Substitutions in a minibinder against 50S ribosomal protein L7/L12-serine acetyltransferase

The target was this gammaproteobacterial acetyltransferase sequence: MSAENTPMQEQIPVTDTLSLRAVDERHVTELHQLVIKNQHWLQQSLSWPAEVSHEDETRRHVQGNVMLHQRGYAKMFLLFLHEEIIGVLSFNQIEPINKTAYIGYWIDESHNGQGLLSQALQAFMDYYARSGTVRRFVIKCRVANHKSNQVALRNGFTLEGCLKQAEFLNGSYDDQNIYGRIIDCDGQ

The starting binder had 66 residues: MRLTEEELERVIEKLVEETGGRSEEEIRAFVYAIERNLSYNGDNPLPDPENELAARAREYLERRER

In silico complex, binder last:
């Protein structure tokens, strides 16, 4: 698919150097390389990275998410620092009637600890809240995943509950926290 | 992953048969993306995960862009 036939990419500015850009197929090679670079790190917290070996698997995931994005059931964005992809920020599932979105994310290991993900997350939520598409944002993470719990707390999420042994990962059933945040814009 | 590869293939084959006008590779990309995206939610398998995934994919395919 040529760039002229790709749906216009939705872009969300975050800072002068940081932006979110909706994924499309031109990003497949760079994204795949970033996944492979971070595979050992990502698979500690996510079930899918260990199964990624070929670029075609990344292409398939991107293609599927382009379709979901167009239909409003998911939104997959790449986090760009200048012109380099450094991570992913997504609504992995959107419930349109409930205006509720379930957030997933990861960032390149070498870019951790710089506040980049928090800045992007705020812009992401504000953008979709202002459009009226989403009013309730959800993060689910294992209780033991201290970094993800801190991302939720730092970004104004409220702990709404704990599901016991709700997540199977790397051979164990772990407790999962559910965080929610409401951003309700007038005139919605 | 909540479903085995065999279970996913059955979902894909069913949807390809039902939609008639879409390629298997397009349906495959869609189904795999839904399933991988849902794994972030940590949701436990539903009683009939193949039929639920098929139903979600069918619903999502019918939806017009908002």
């Amino acid at each position: 698919m040529s760039a002229e036939n790709t749906p216009m990419q939705e872009q969300i500015p975050v800072t002068d150097t940081l932006s979110l850009r909706a994924v499309d197929e031109r990003h497949v090679t760079e994204l795949h390389q970033l996944v492979i670079k971070n595979q050992h790190w990502l698979q500690q917290s996510l079930s899918w990275p260990a199964e990624v070996s070929h670029e075609d698997e990344t292409r398939r995931h991107v293609q599927g998410n382009v379709m979901l994005h167009q239909r409003g059931y998911a939104k997959m964005f790449l986090l760009f620092l200048h012109e380099e992809i450094i991570g992913v920020l997504s609504f992995n599932q959107i419930e349109p009637i409930n205006k509720t979105a379930y957030i997933g994310y990861w960032i390149d290991e070498s870019h951790n600890g710089q506040g980049l993900l928090s800045q992007a997350l705020q812009a992401f939520m504000d953008y979709y809240a202002r459009s009226g598409t989403v009013r309730r944002f959800v993060i689910k993470c294992r209780v033991a995943n201290h970094k993800s719990n801190q991302v939720a707390l730092r970004n104004g999420f409220t702990l709404e509950g704990c599901l016991k042994q709700a997540e199977f990962l790397n051979g164990s059933y772990d407790d999962q926290n559910i965080y929610g945040r409401i951003i309700d814009c007038d005139g919605q | 992953m909540r479903l085995t590869e065999e279970e996913l293939e059955r979902v894909i084959e069913k949807l390809v048969e039902e939609t008639g006008g879409r390629s298997e590779e397009e349906i495959r990309a869609f189904v795999y993306a839904i399933e991988r995206n849902l794994s972030y939610n940590g949701d436990n398998p539903l009683p009939d995960p193949e039929n639920e995934l098929a139903a979600r994919a069918r619903e999502y395919l019918e939806r017009r862009e908002r």

At the site, the binder's second helix lay along the target helix spanning R60 to R71 and reached target W48, N92, Q93 and Y102. Its third helix and tail met target R71 and Y73. All structures and binding effects here were computed, not measured.

The first mutant was E6A+Y40E. Binder E6 had no consistent contact, while Y40 sat against target L46, W48, N92 and G104 and hydrogen-bonded to W48. Honestly, the prediction looked like an improvement on the start, and this became the current lead. E40 gave up G104, kept the rest and added a hydrogen bond to target N92. That bond may have helped, though the contact-free A6 was never tested separately.

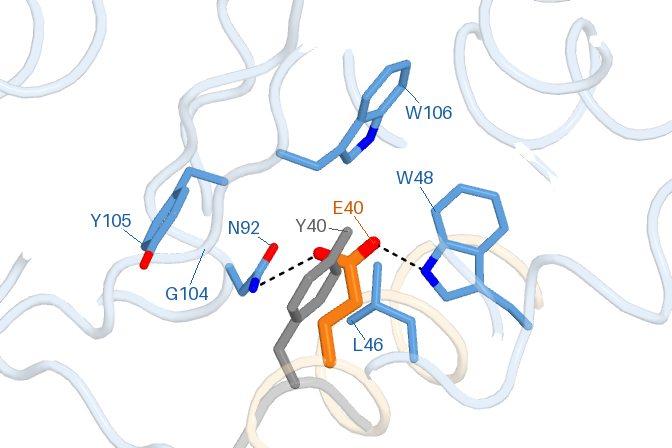
Y40E beside target L46, W48 and N92, with the old side chain gray, the new one orange and target residues blue. Throughout, dashed lines are the polar contacts of just the one model drawn; some don't hold up in repeat predictions, and the text doesn't count them.

Next came R2P+E40R+G42A. Binder R2 touched target S47 and formed a salt bridge with E51, E40 bonded to target W48 and N92, and G42 grazed target A166, E167 and Q176. This variant of the current lead was predicted to be a far weaker binder. P2 lost the salt bridge, R40 bonded to target H61 instead, and A42 met target E167 and Q176. Losing glutamate's hydrogen-bond acceptors was one plausible cost.

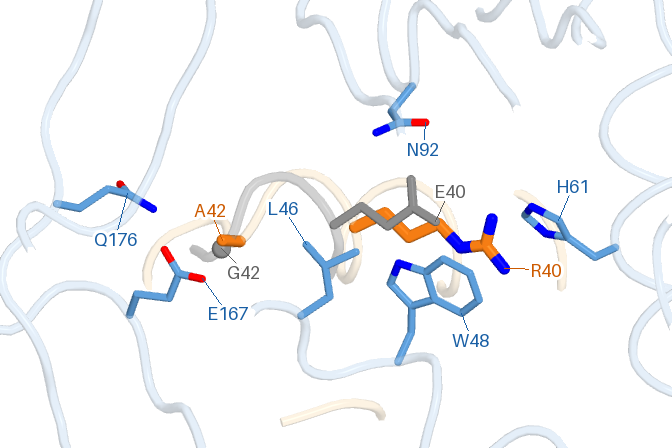
E40R and G42A with target W48, H61, N92, E167 and Q176.

In V16A+E35D+N41L, only binder N41 had a steady contact, a backbone hydrogen bond to target Q176. Predicted affinity went up, and all three substitutions were carried forward. L41 kept that bond and settled against target N92 and Y102, while A16 and D35 made no steady contact. Leucine against an aromatic ring seemed the likeliest explanation.

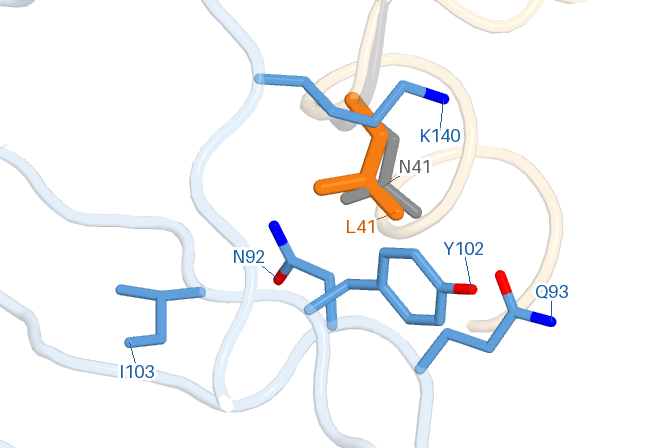
N41L near target N92, Q93 and Y102.

E26N+S39M+L41Q replaced that leucine, along with binder E26, which brushed target M67, and S39, which brushed target S47 and W48. With these included, the binder was expected to fall far short of the current lead. N26 and M39 leaned more firmly on those neighbors, and Q41 bonded to target Q93 and, through backbone, K140 and Q176. However, it left target N92, and binder E40 left target L46. Extra hydrogen bonds may not have repaid the cost of stripping water from an amide.

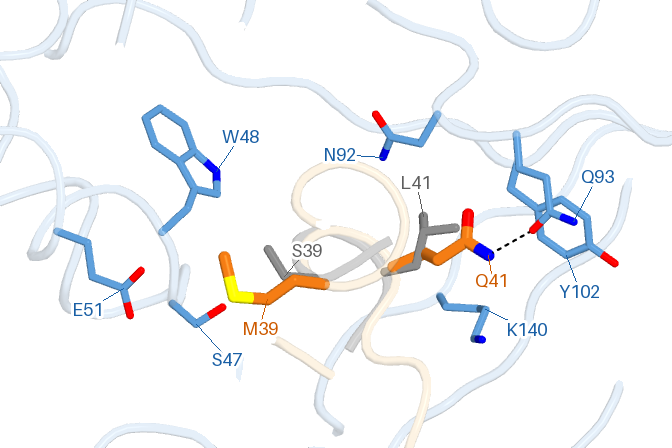
L41Q and S39M with target S47, W48, Q93 and Y102.

Then came A29L+P45N+Y60A. Binder A29 touched target Q63, P45 had no steady partner, and Y60 rested on target L68 and Y73 with a backbone bond to R71. This one looked like a step forward in the predictions and became the current lead. L29 spanned target R60, Q63 and M67, N45 grazed target A166, and A60 kept only Y73. Elsewhere, binder E26 gained a salt bridge to target R71, I34 reached target Y73 and R56 bonded to target Q93, though some other packing went. Leucine probably covered more nonpolar surface, and the smaller A60 may have let the helices settle.

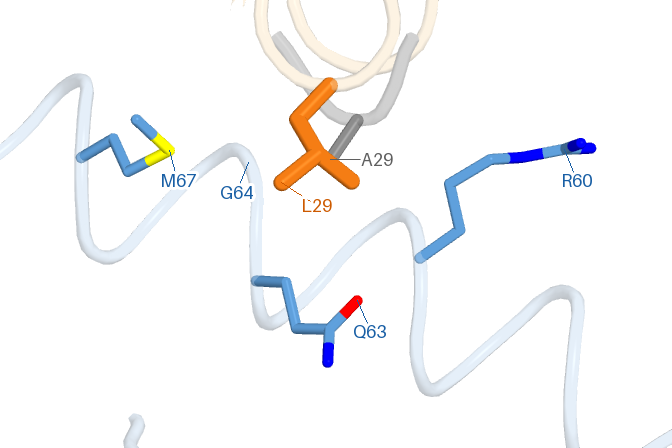
A29L beside target R60, Q63, G64 and M67.

N37D+N44T+L46V followed. Binder N37 bonded to target N65 and touched N92, N44 lay against target F168 and bonded to its backbone, and the binder's own L46 had no lasting contact. Relative to the current lead, this was modelled as a much weaker binder. It could not be placed reliably, so its contacts were unknown. Aspartate adds charge and removes a hydrogen-bond donor, while threonine has less reach; either could have hurt.

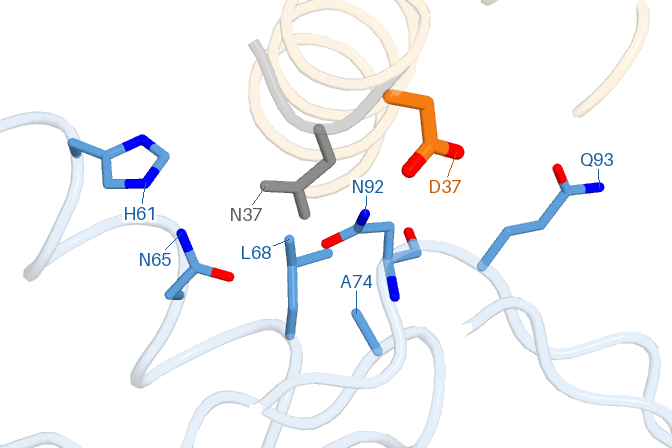
N37D near target H61, N65 and N92.

R2L+R64P+E65R changed binder R2, the partner of target E51, plus R64, which skimmed target Q70 and R71, and E65, which rested on R71. Computed affinity came out about flat, so the current lead stayed. L2 lost contact, but binder M1 made a backbone bond to target E51. P64 remained peripheral, and R65 bonded to target Q70 beside the like-charged R71. Gains and losses may have cancelled.

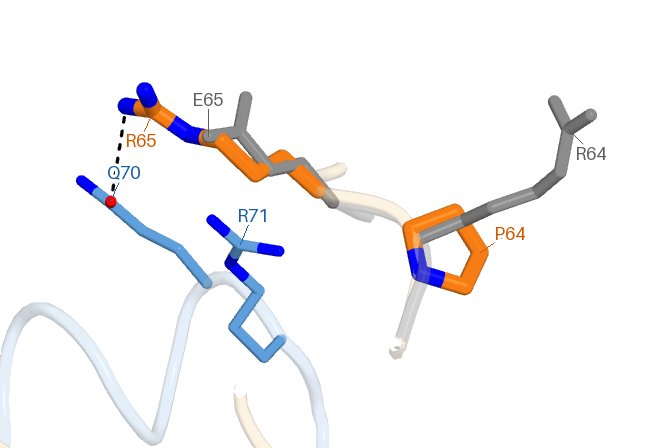
E65R and R64P beside target Q70 and R71.

In R36A+E62K+R64M, binder R36 had lain across target W48 and H61, while E62 and R64 only skimmed the area of target R71. With this set included, the binder was predicted to underperform the current lead. A36 hardly reached H61, K62 had no steady contact, and M64 leaned on R71. Binder E26 also lost its salt bridge. Removing arginine's long chain from two aromatic rings was a likely contributor.

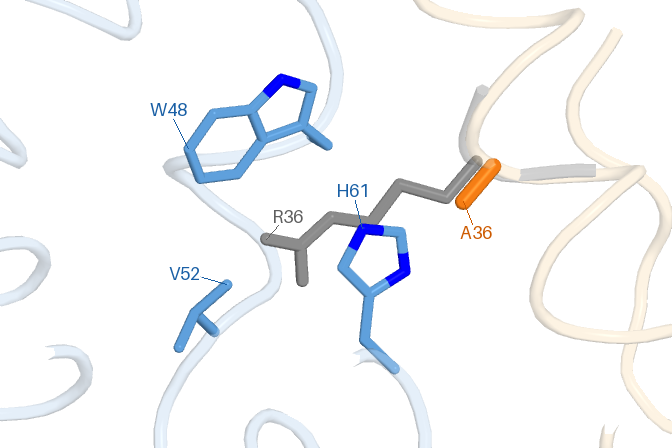
R36A with target W48, V52 and H61.

N37D+N44T again replaced the asparagines bonded to target N65 and F168, leaving binder L46 alone. Frankly, the prediction looked like a big step backward. Again no dependable binding mode emerged. L46V was therefore unnecessary for the damage, and at least one asparagine probably mattered.

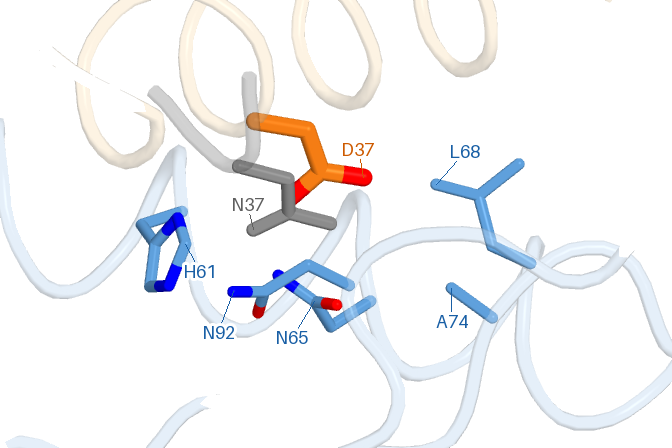
N37D among target N65, L68, A74 and N92.

R2K+L61E+R66Y altered binder R2, paired with target E51, and L61 and R66, which made backbone bonds to target R71 and Q70 respectively. As a variant of the current lead, it was a far weaker predicted binder. Its placement was too uncertain for contacts to explain why. A charge at binder position 61 might have disturbed the third helix.

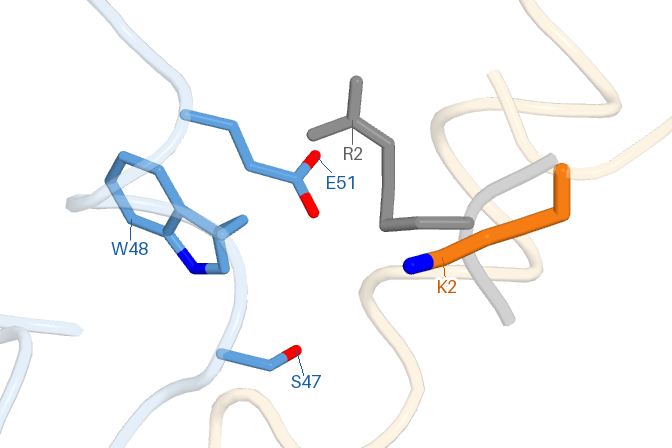
R2K near target S47, W48 and E51.

S39V+E40V+N45I replaced binder E40, bonded to target W48 and N92, along with S39 and N45, lightly touching target S47/W48 and A166 respectively. Predicted affinity dropped sharply. No trustworthy arrangement resulted. Valine's side chain cannot make glutamate's hydrogen bonds, and adjacent beta-branched residues may also have strained the helix.

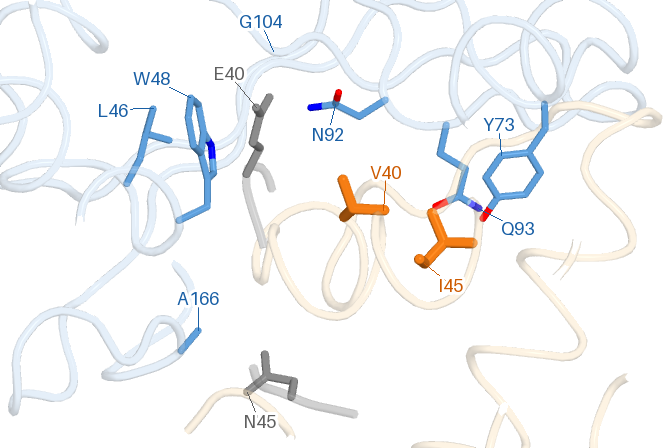
E40V and N45I laid onto the current lead's pose, near target W48, N92 and A166.

In F30I+E65R, binder F30 had covered target M67, L68 and R71, and E65 had touched R71. With both included, the binder was expected to track the current lead closely, and neither was kept. I30 retained M67 and L68, while R65 sat near R71's positive charge. A smaller hydrophobe apparently sufficed.

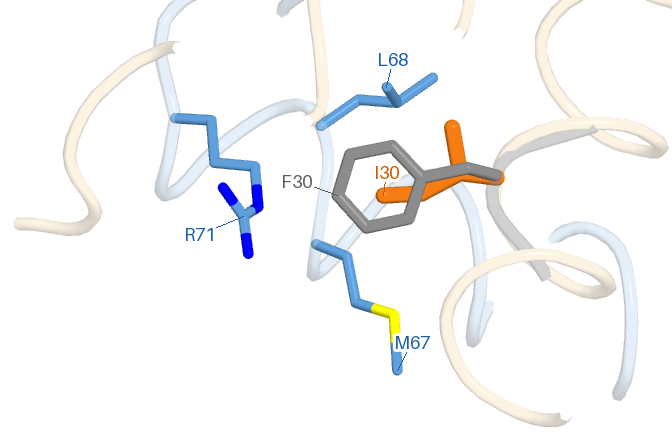
F30I beside target M67, L68 and R71.

L41E+G42N+L61Q changed binder L41, on target N92 and Y102, G42, near target A166, E167 and Q176, and L61, backbone-bonded to target R71. Honestly, the modelled result looked like a major setback. The binder had no reliable position. Another polar replacement for L41 fit a hydrophobic preference there, but losing the flexible glycine or the other leucine could also have been responsible.

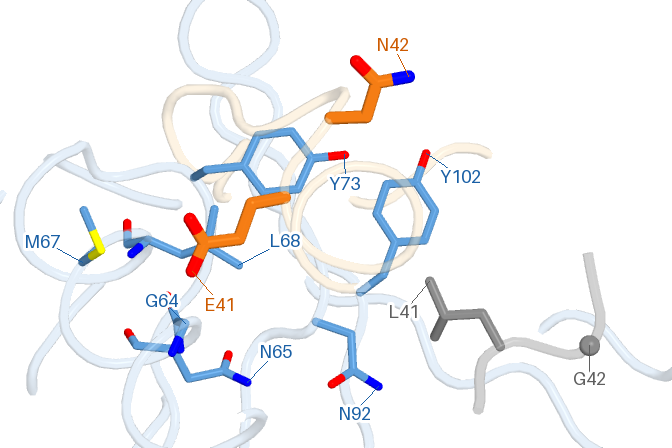
L41E and G42N laid onto the current lead's pose, with target N65, Y73, N92 and Y102.

S39Y+E62D replaced two marginal contacts, binder S39 by target S47 and W48, and E62 by target R71. It was predicted to bind about as well as the current lead, which stayed. Y39 covered S47, W48 and E51 and bonded to E51, while D62 remained marginal. Binder E40 lost its bonds to target W48 and N92, so tyrosine may simply have traded one set of interactions for another.

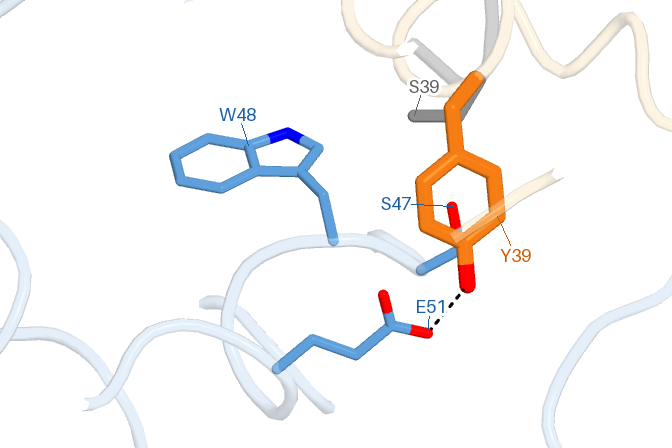
S39Y beside target S47, W48 and E51.

F30I+L38A+N44T changed binder F30, on target M67, L68 and R71, L38, grazing target Q93, and N44, on target F168. Computed affinity fell steeply. No credible placement emerged. Since F30I had been tolerated earlier, suspicion fell on L38A and on N44T, which fared badly in every combination but was never tried alone.

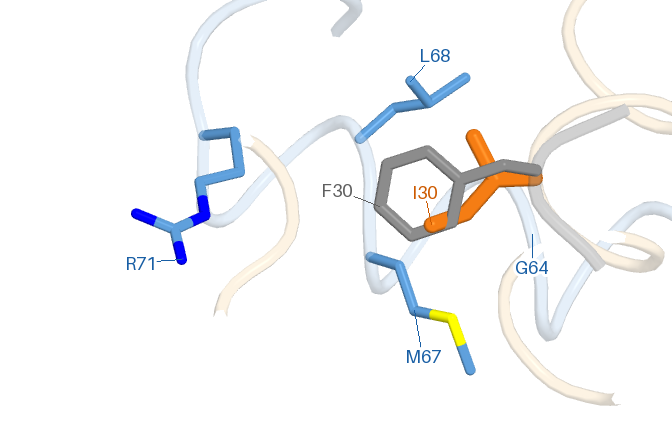
F30I with target G64, M67, L68 and R71.

The best design overall was E6A+V16A+A29L+E35D+Y40E+N41L+P45N+Y60A, predicted to bind far better than the start, with a confidently modelled interface: MRLTEAELERVIEKLAEETGGRSEEEIRLFVYAIDRNLSELGDNNLPDPENELAARAREALERRER

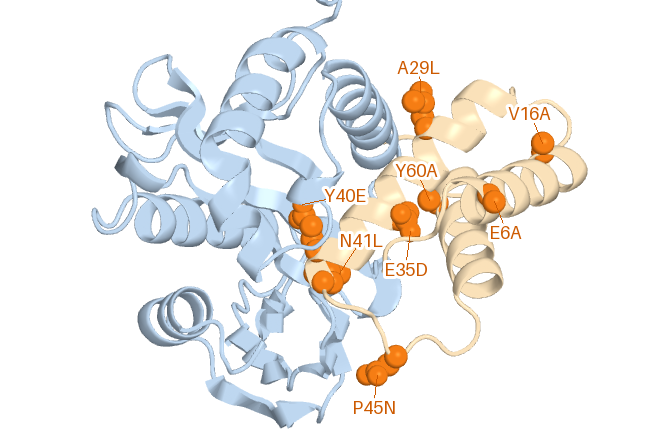
The final complex, with the target pale blue, the binder pale orange and side chains that differ from the start as orange spheres.

For this target, the predictions favored a second helix with a hydrophobic face: binder L29, F30 (or isoleucine) and I34 over target M67, L68 and Y73, and L41 against target Y102. Between those patches they favored a long R36 across target W48 and H61, an amide at binder 37 for target N65, and glutamate at binder 40 for target W48 and N92. Binder N44 held target F168, while R2, E26 and D43 complemented the charges of target E51, R71 and K140. Binder L61, R63 and R66 secured the region around target Q70 and R71.

The predictions disfavored combinations that made binder 41 or 61 polar, put arginine or valine at 40, shortened 36, or replaced G42, N37 or N44. Extra contacts at binder 39 or 65 brought no net predicted gain. Because substitutions always came in groups, each single-position preference remained an inference.